The binding site on this target, a MORN repeat variant from Pseudomonas, poses a problem of mixed chemistry. Its strands and loops set hydrophobic side chains among acids and bases, so a binder has to cover greasy surface without stranding charges away from water.

Target sequence: MSTQRFAKSQMDTFYPQAPAELQTECIVEMSPQQLIVKYMNDGELVEYIGEMEGEGHYLIRGKGFEASGTLHLADGRRLEGSWKEGQQYGMWRIFLETED

The starting binder is a nanobody (VHH): QVQLVESGGGLVQTGGSLRLSCAASGRVEDILLIGWFRQAPGKEREFVSSIFWDDGDTFYANSVKGRFTISRDNAKNTVYLQMNSLKAEDTAVYYCAALDKALWGYSGSRGPFYWGQGTQVTVSS

This is the structural model for those sequences.
Amino acid sequence: MSTQRFAKSQMDTFYPQAPAELQTECIVEMSPQQLIVKYMNDGELVEYIGEMEGEGHYLIRGKGFEASGTLHLADGRRLEGSWKEGQQYGMWRIFLETED
Amino acid sequence: QVQLVESGGGLVQTGGSLRLSCAASGRVEDILLIGWFRQAPGKEREFVSSIFWDDGDTFYANSVKGRFTISRDNAKNTVYLQMNSLKAEDTAVYYCAALDKALWGYSGSRGPFYWGQGTQVTVSS
């Protein structure tokens, strides 16, 4: 199977010390070997890219910045996990949606 | 290496429409992402919308979703922002900005690398 693209996905980001950011548009590209997540944060393009570490479990890293994250495919339509950037950390979840 | 020129700004009534253009020149093959930012007097510059140069995927700030549409015409190396249902809060200088494929994500650089001069949009009642 080739890479699936979910260009209209919605991401919720959770912080320990700040309000959640809900329904951030993101693009997800997912294959058995690779996950790419792209979105805009404060006017900057953010990309995480990485590989499947276990079945449905992805370890990803920020492209060009010091960050890492995990995402696990929960039910074929949802990714859930954690992220860390410097001393900041939290949880995120992504509802996978295509453009159609 | 990439030059951006905005046009199409002006004065428009609340509820009206405007279409902004951003013409790119120079090494346009280096563009990864191009889009629009705006800055109202006394406020920080904020993201409005962006589009990937090659595949056309888009992003919108929540404040403009459903009212603004970004599009591209790569034959003319031009990006458009169609602004409908304009509100007083949309009054700002609108800037076109672009990310370079070769430079983005390298050595911690994440922001837009090329900026246009800006075009004024004024929404009056």

Every structure and change in binding described here is a computational prediction, not an observation. Numbering is sequential along each chain and follows no antibody scheme. Each candidate is made from, and compared with, the best design so far: the incumbent.

## Candidate 1: positions 50, 107 and 112

The predicted binding outlook for S50T/S107D/P112Y is positive. In CDR2, S50 only grazes target M40, whereas threonine, with its extra methyl group, rests against it. In CDR3, P112 hardly reaches target G43, but tyrosine hydrogen-bonds to that residue's backbone. Position 107 makes no lasting contact in either form.

Elsewhere, binder D55 comes near target E29, a like charge, while binder F52 and K65 lose their packing against target I27 and E25, respectively. The new contacts plausibly outweigh these costs, though no single swap can be credited. All three carry forward.

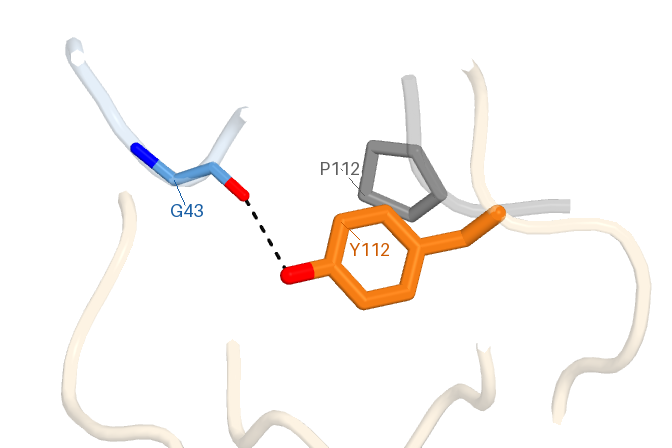
P112Y beside target G43, with the old side chain in gray, the new one in orange and the target in blue. These views use one predicted model apiece and draw its polar contacts as dashes; some don't hold up in repeat predictions, and the text doesn't count them.

## Candidate 2: position 52

If F52R is made, the binder is predicted to bind far worse. F52 in CDR2 lies against target K38 and L45, and with arginine the model finds no reliable pose. A positive charge probably suits neither the leucine nor the lysine. The incumbent stays.

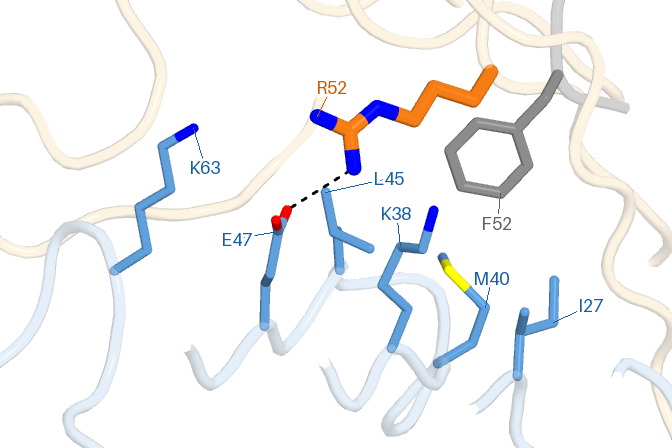
F52R among target I27, K38, M40, L45, E47 and K63.

## Candidate 3: position 33

Here L33I lowers predicted binding. L33 in CDR1 brushes target M40 and L45, and isoleucine makes fuller contact with both, so the contacts do not explain the loss. Leucine is kept.

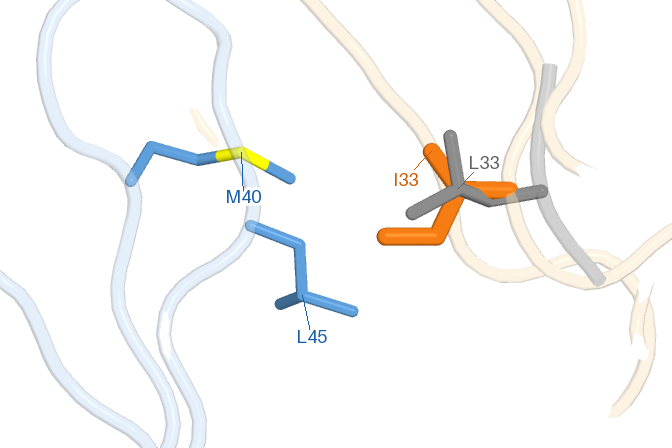
L33I beside target M40 and L45.

## Candidate 4: positions 59, 105 and 106

With F59Y/G105D/Y106K, the binder is expected to hold the target far less firmly. F59 in CDR2 spans target E25, C26, I27, Y39 and M40. Tyrosine adds a hydrogen bond to the backbone of target K38 but gives up E25 and C26. In CDR3, G105 skims target K63 and G64, aspartate skims only K63, and position 106 stays unengaged.

Binder L99 also leaves target L45, while binder D55 is no longer near target E29. Lost packing may outweigh the new bond, but the swaps cannot be judged separately. None is kept.

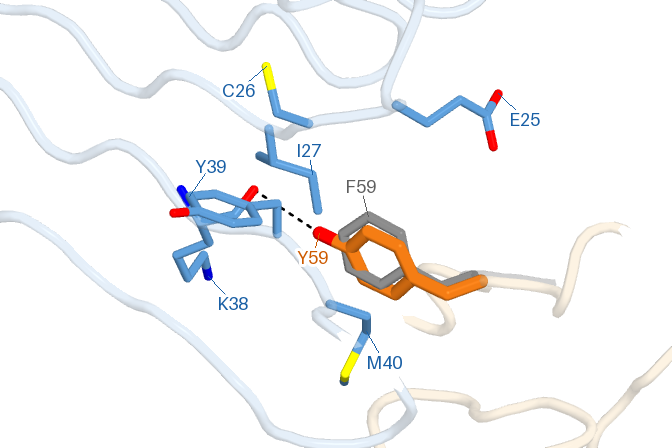
F59Y with target E25, C26, I27, K38, Y39 and M40.

## Candidate 5: phenylalanine at 105

For G105F, the model expects binding to fall. Glycine lightly touches target K63 and G64, and the much larger ring manages only a glancing contact with K63. The incumbent's salt bridge from binder K65 to target E25 disappears, as does the like-charge pairing of binder D55 with target E29. Glycine stays.

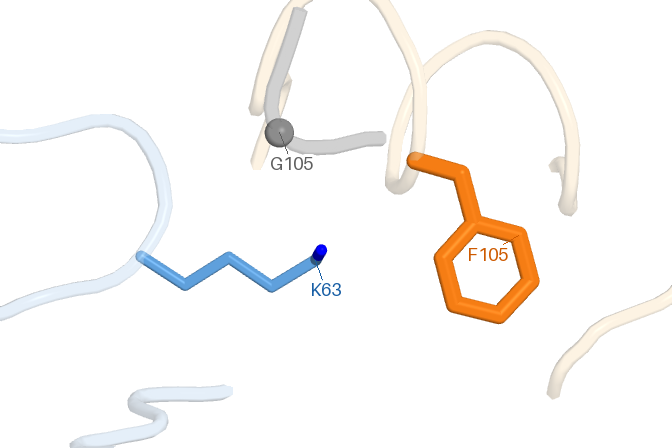
G105F near target K63, with the old binder laid onto the new pose.

## Candidate 6: leucine at 105

The computed binding outlook for G105L is negative. Glycine's faint contacts give way to a hydrogen bond from the leucine's backbone to target K63. However, binder K65 loses its salt bridge to target E25, and binder L99 comes off target L45. Perhaps a side chain here shifts how the binder sits, at a cost to contacts elsewhere. The incumbent stands.

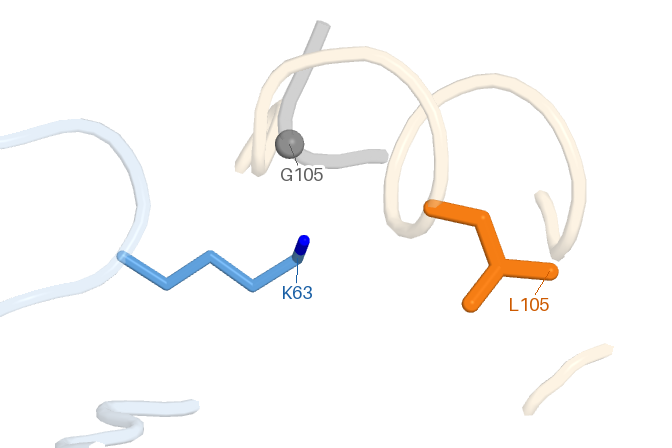
G105L near target K63, with the old binder superimposed on the new pose.

## Candidate 7: positions 99, 106 and 108

If L99P/Y106S/G108T is made, modelled binding becomes far worse. In the incumbent's CDR3, L99 leans on target L45, Y106 has no stable partner and G108 grazes target G64. The candidate cannot be placed with confidence. Adding proline and removing glycine both restrict the backbone, which may distort the loop. All three swaps are dropped.

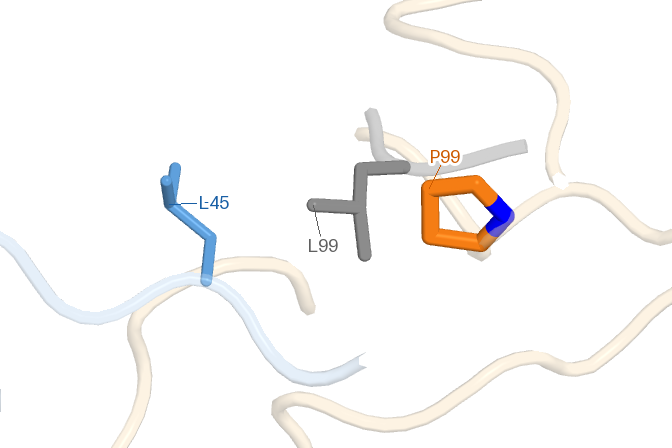
L99P beside target L45.

## Candidate 8: arginine at 33

Here L33R sharply lowers predicted binding. Leucine sits at the edge of target M40 and L45, and arginine yields no trustworthy pose. A long, charged side chain is probably a poor match for that greasy pair. Since isoleucine also loses, shape may matter as well as polarity. L33 remains.

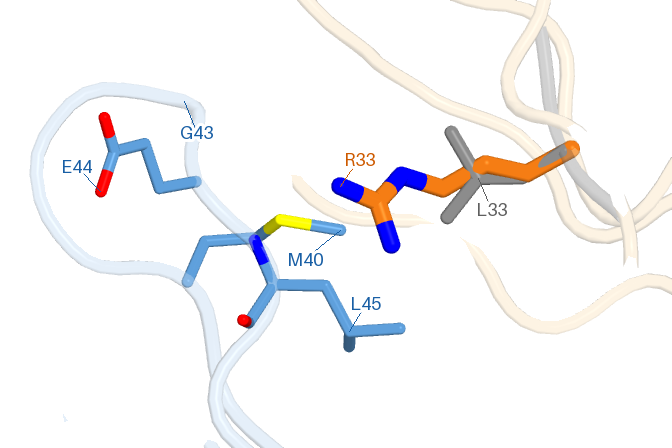
L33R laid onto the earlier design's pose, with target M40, G43, E44 and L45.

## Candidate 9: position 55

With D55Y, the binder is predicted to hold the target more firmly. D55 in CDR2 puts a negative charge near target E29, whereas the neutral tyrosine lies against target R5. Aromatic rings pair well with arginine's flat guanidinium group, so the swap plausibly both relieves repulsion and adds attraction.

Binder F52 also regains target I27, although binder T50 and F59 lose their packing against target M40 and Y39, respectively. This candidate becomes the incumbent.

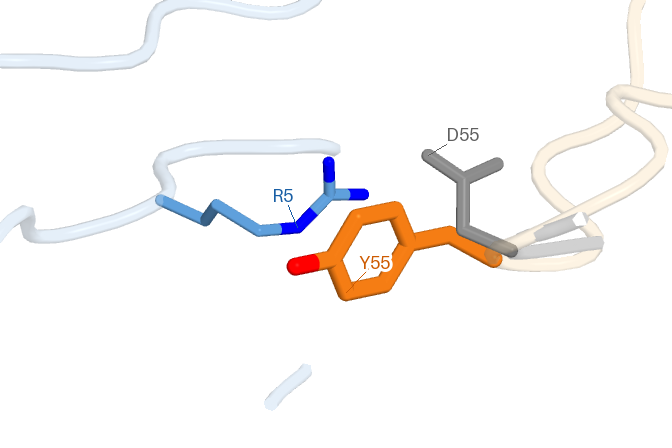
D55Y beside target R5.

## Candidate 10: positions 52, 106 and 110

For F52L/Y106R/R110Y, the model expects binding to fall steeply. F52 covers target I27, K38 and L45, while the smaller leucine only brushes target R5 and I27. R110 in CDR3 contacts target G64 and F65, forms a salt bridge with E44 and hydrogen-bonds to the backbone of L45. Tyrosine engages only target G64, through packing and a hydrogen bond to its backbone. Position 106 remains free.

Binder F47 gains target M40, but binder L33 and F59 lose target L45 and E25, respectively. Either diminished position, 52 or 110, could account for the drop. The incumbent is unchanged.

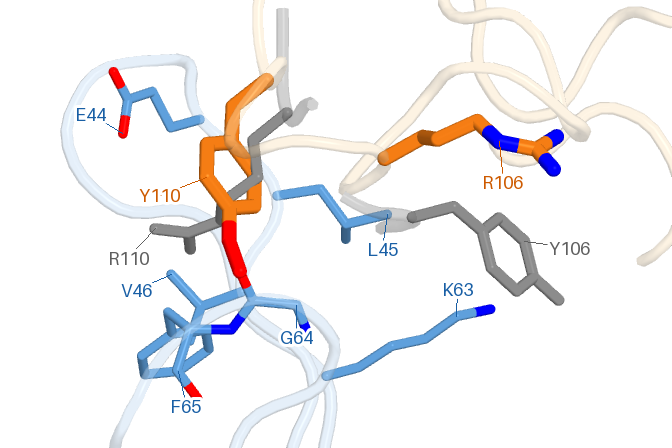
R110Y and Y106R with target E44, L45, V46, K63, G64 and F65.

## Candidate 11: positions 52, 55 and 105

The predicted binding outlook for F52W/Y55F/G105F is strongly negative. The swaps enlarge the ring facing target I27, K38 and L45, strip the hydroxyl from the ring on target R5, and add bulk near target K63 and G64. No dependable pose emerges. G105F is already unfavorable alone, and tryptophan may add crowding, but their shares are unknown. Nothing carries forward.

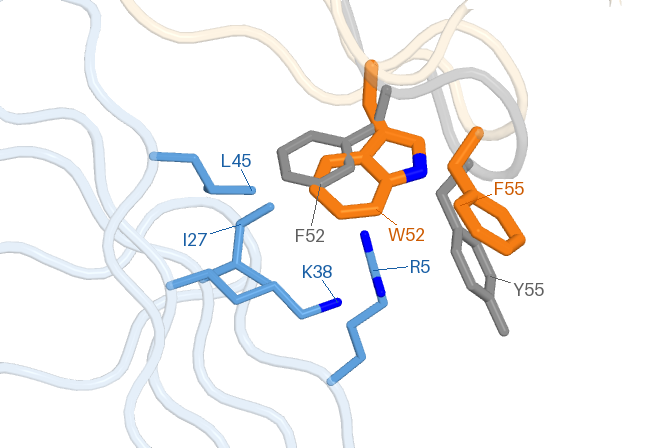
F52W and Y55F with target R5, I27, K38 and L45.

## Candidate 12: positions 57 and 112

If D57F/Y112T is made, the binder is expected to bind far worse. D57 in CDR2 forms a salt bridge with target R5 and touches I27, while Y112 hydrogen-bonds to the backbone of target G43. The new pose is too uncertain to read, but phenylalanine cannot form a salt bridge, and threonine is probably too short to stand in for tyrosine. Both swaps are dropped.

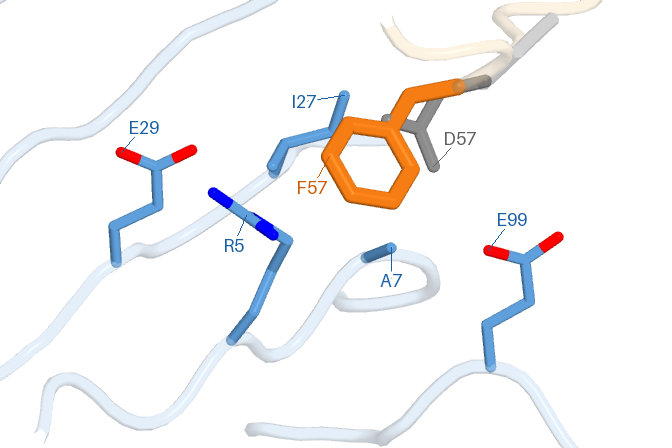
D57F with target R5, A7, I27, E29 and E99.

## Candidate 13: position 106

Here Y106Q keeps predicted binding about steady. Neither side chain contacts the target consistently, which may explain the tolerance. With no clear gain, the incumbent keeps tyrosine.

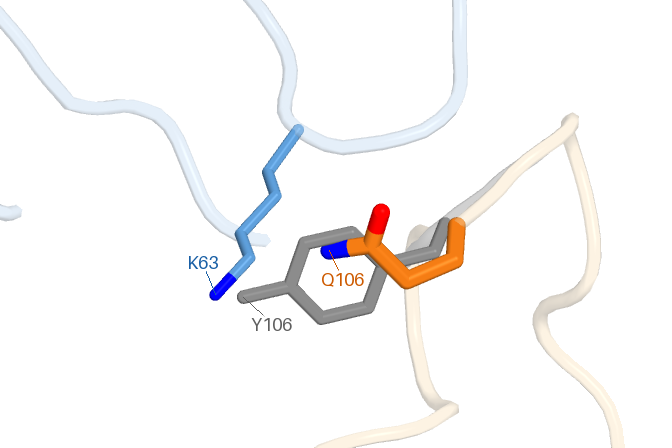
Y106Q with target K63.

## Candidate 14: positions 32 and 55

With L32M/Y55D, the modelled binder holds the target less firmly. In CDR1, methionine settles against target L45, which L32 scarcely reaches, but neighboring binder L33 loses that contact. Aspartate at 55 gives up target R5 and again sits near target E29.

Binder F52 leaves target I27, while binder T50 and F59 recover target M40 and Y39. This mirrors candidate 9, making Y55D the likelier cause. Neither swap is kept.

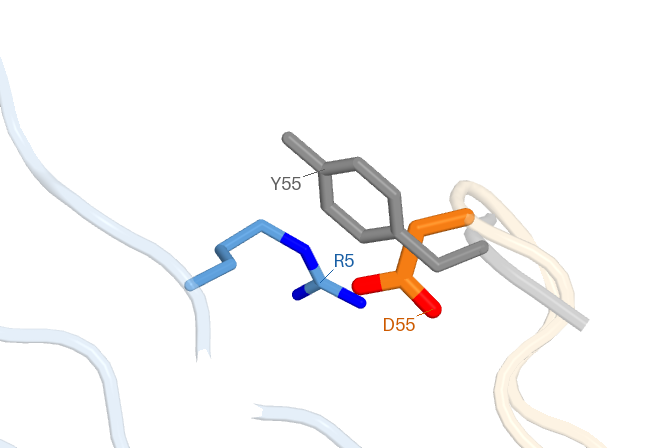
Y55D beside target R5.

## Candidate 15: positions 53 and 110

For W53F/R110L, the model expects binding to rise. Position 53 in CDR2 has no regular target contact with either ring. Leucine at 110 gives up arginine's salt bridge to target E44 and hydrogen bond to target L45, yet stays against target G64 and F65. Binder T50 regains target M40, and binder D54 approaches the like-charged target E29.

Forming a salt bridge means stripping water from two charges, so a simple hydrophobic contact may serve as well here. An indirect benefit from W53F is also possible. Both swaps enter the incumbent.

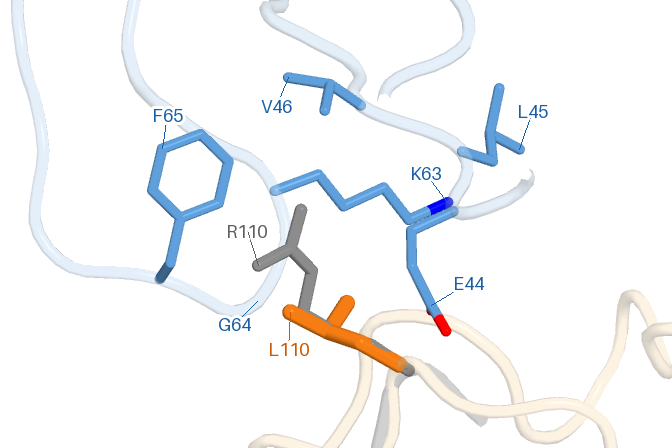
R110L with target E44, L45, V46, K63, G64 and F65.

## Candidate 16: positions 50, 52 and 104

The computed binding outlook for T50W/F52W/W104Y is strongly negative. T50 meets target M40, F52 covers target I27, M40 and L45, and W104 in CDR3 spans target L45, E47 and K63. The model cannot settle on a pose for the candidate. Two new tryptophans may overfill the space around target M40, and tyrosine may cover less than W104 does. The incumbent stays.

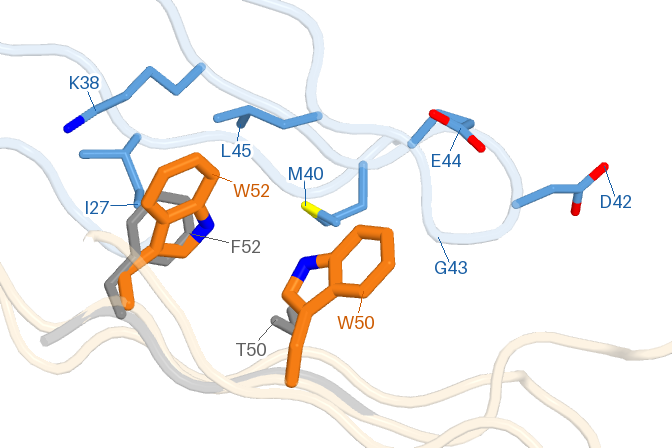
F52W and T50W laid onto the earlier design's pose, with target residues including I27, K38, M40 and L45.

## What this target wants

The best design carries S50T/W53F/D55Y/S107D/R110L/P112Y. It is predicted to bind far better than the start, and its interface is modelled with confidence.

Final sequence: QVQLVESGGGLVQTGGSLRLSCAASGRVEDILLIGWFRQAPGKEREFVSTIFFDYGDTFYANSVKGRFTISRDNAKNTVYLQMNSLKAEDTAVYYCAALDKALWGYDGSLGYFYWGQGTQVTVSS

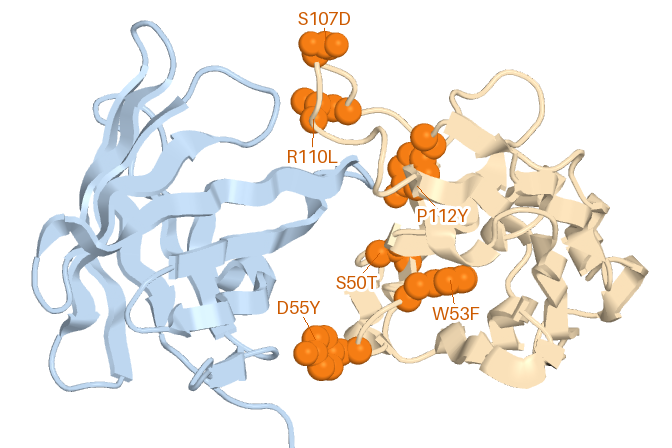
The final complex, with the target in pale blue, the binder in pale orange and side chains that differ from the start as orange spheres.

The predictions favor closely fitted, uncharged cover for target I27, M40 and L45, supplied by binder L33, T50, F52, F59, L99 and W104. Nearby, framework F37 and F47 rest against target G43, binder Y112 hydrogen-bonds to its backbone, and binder L110 offers a hydrophobic face to target G64 and F65.

Among the charges, the favored design places an aromatic residue at 55 and an acid at 57 against target R5, and pairs binder K65 with target E25. Binder Y106 ends up against target K63, though glutamine does about as well in an earlier incumbent.

The predictions argue against arginine at binder positions 33 or 52, isoleucine at 33, aspartate at 55 and bulk at 105. Resizing F52 or replacing D57, F59, L99 or W104 also looks risky, although that evidence comes only from combined swaps. An added contact is not enough to raise predicted binding, so weigh each swap by what the whole interface gains and loses.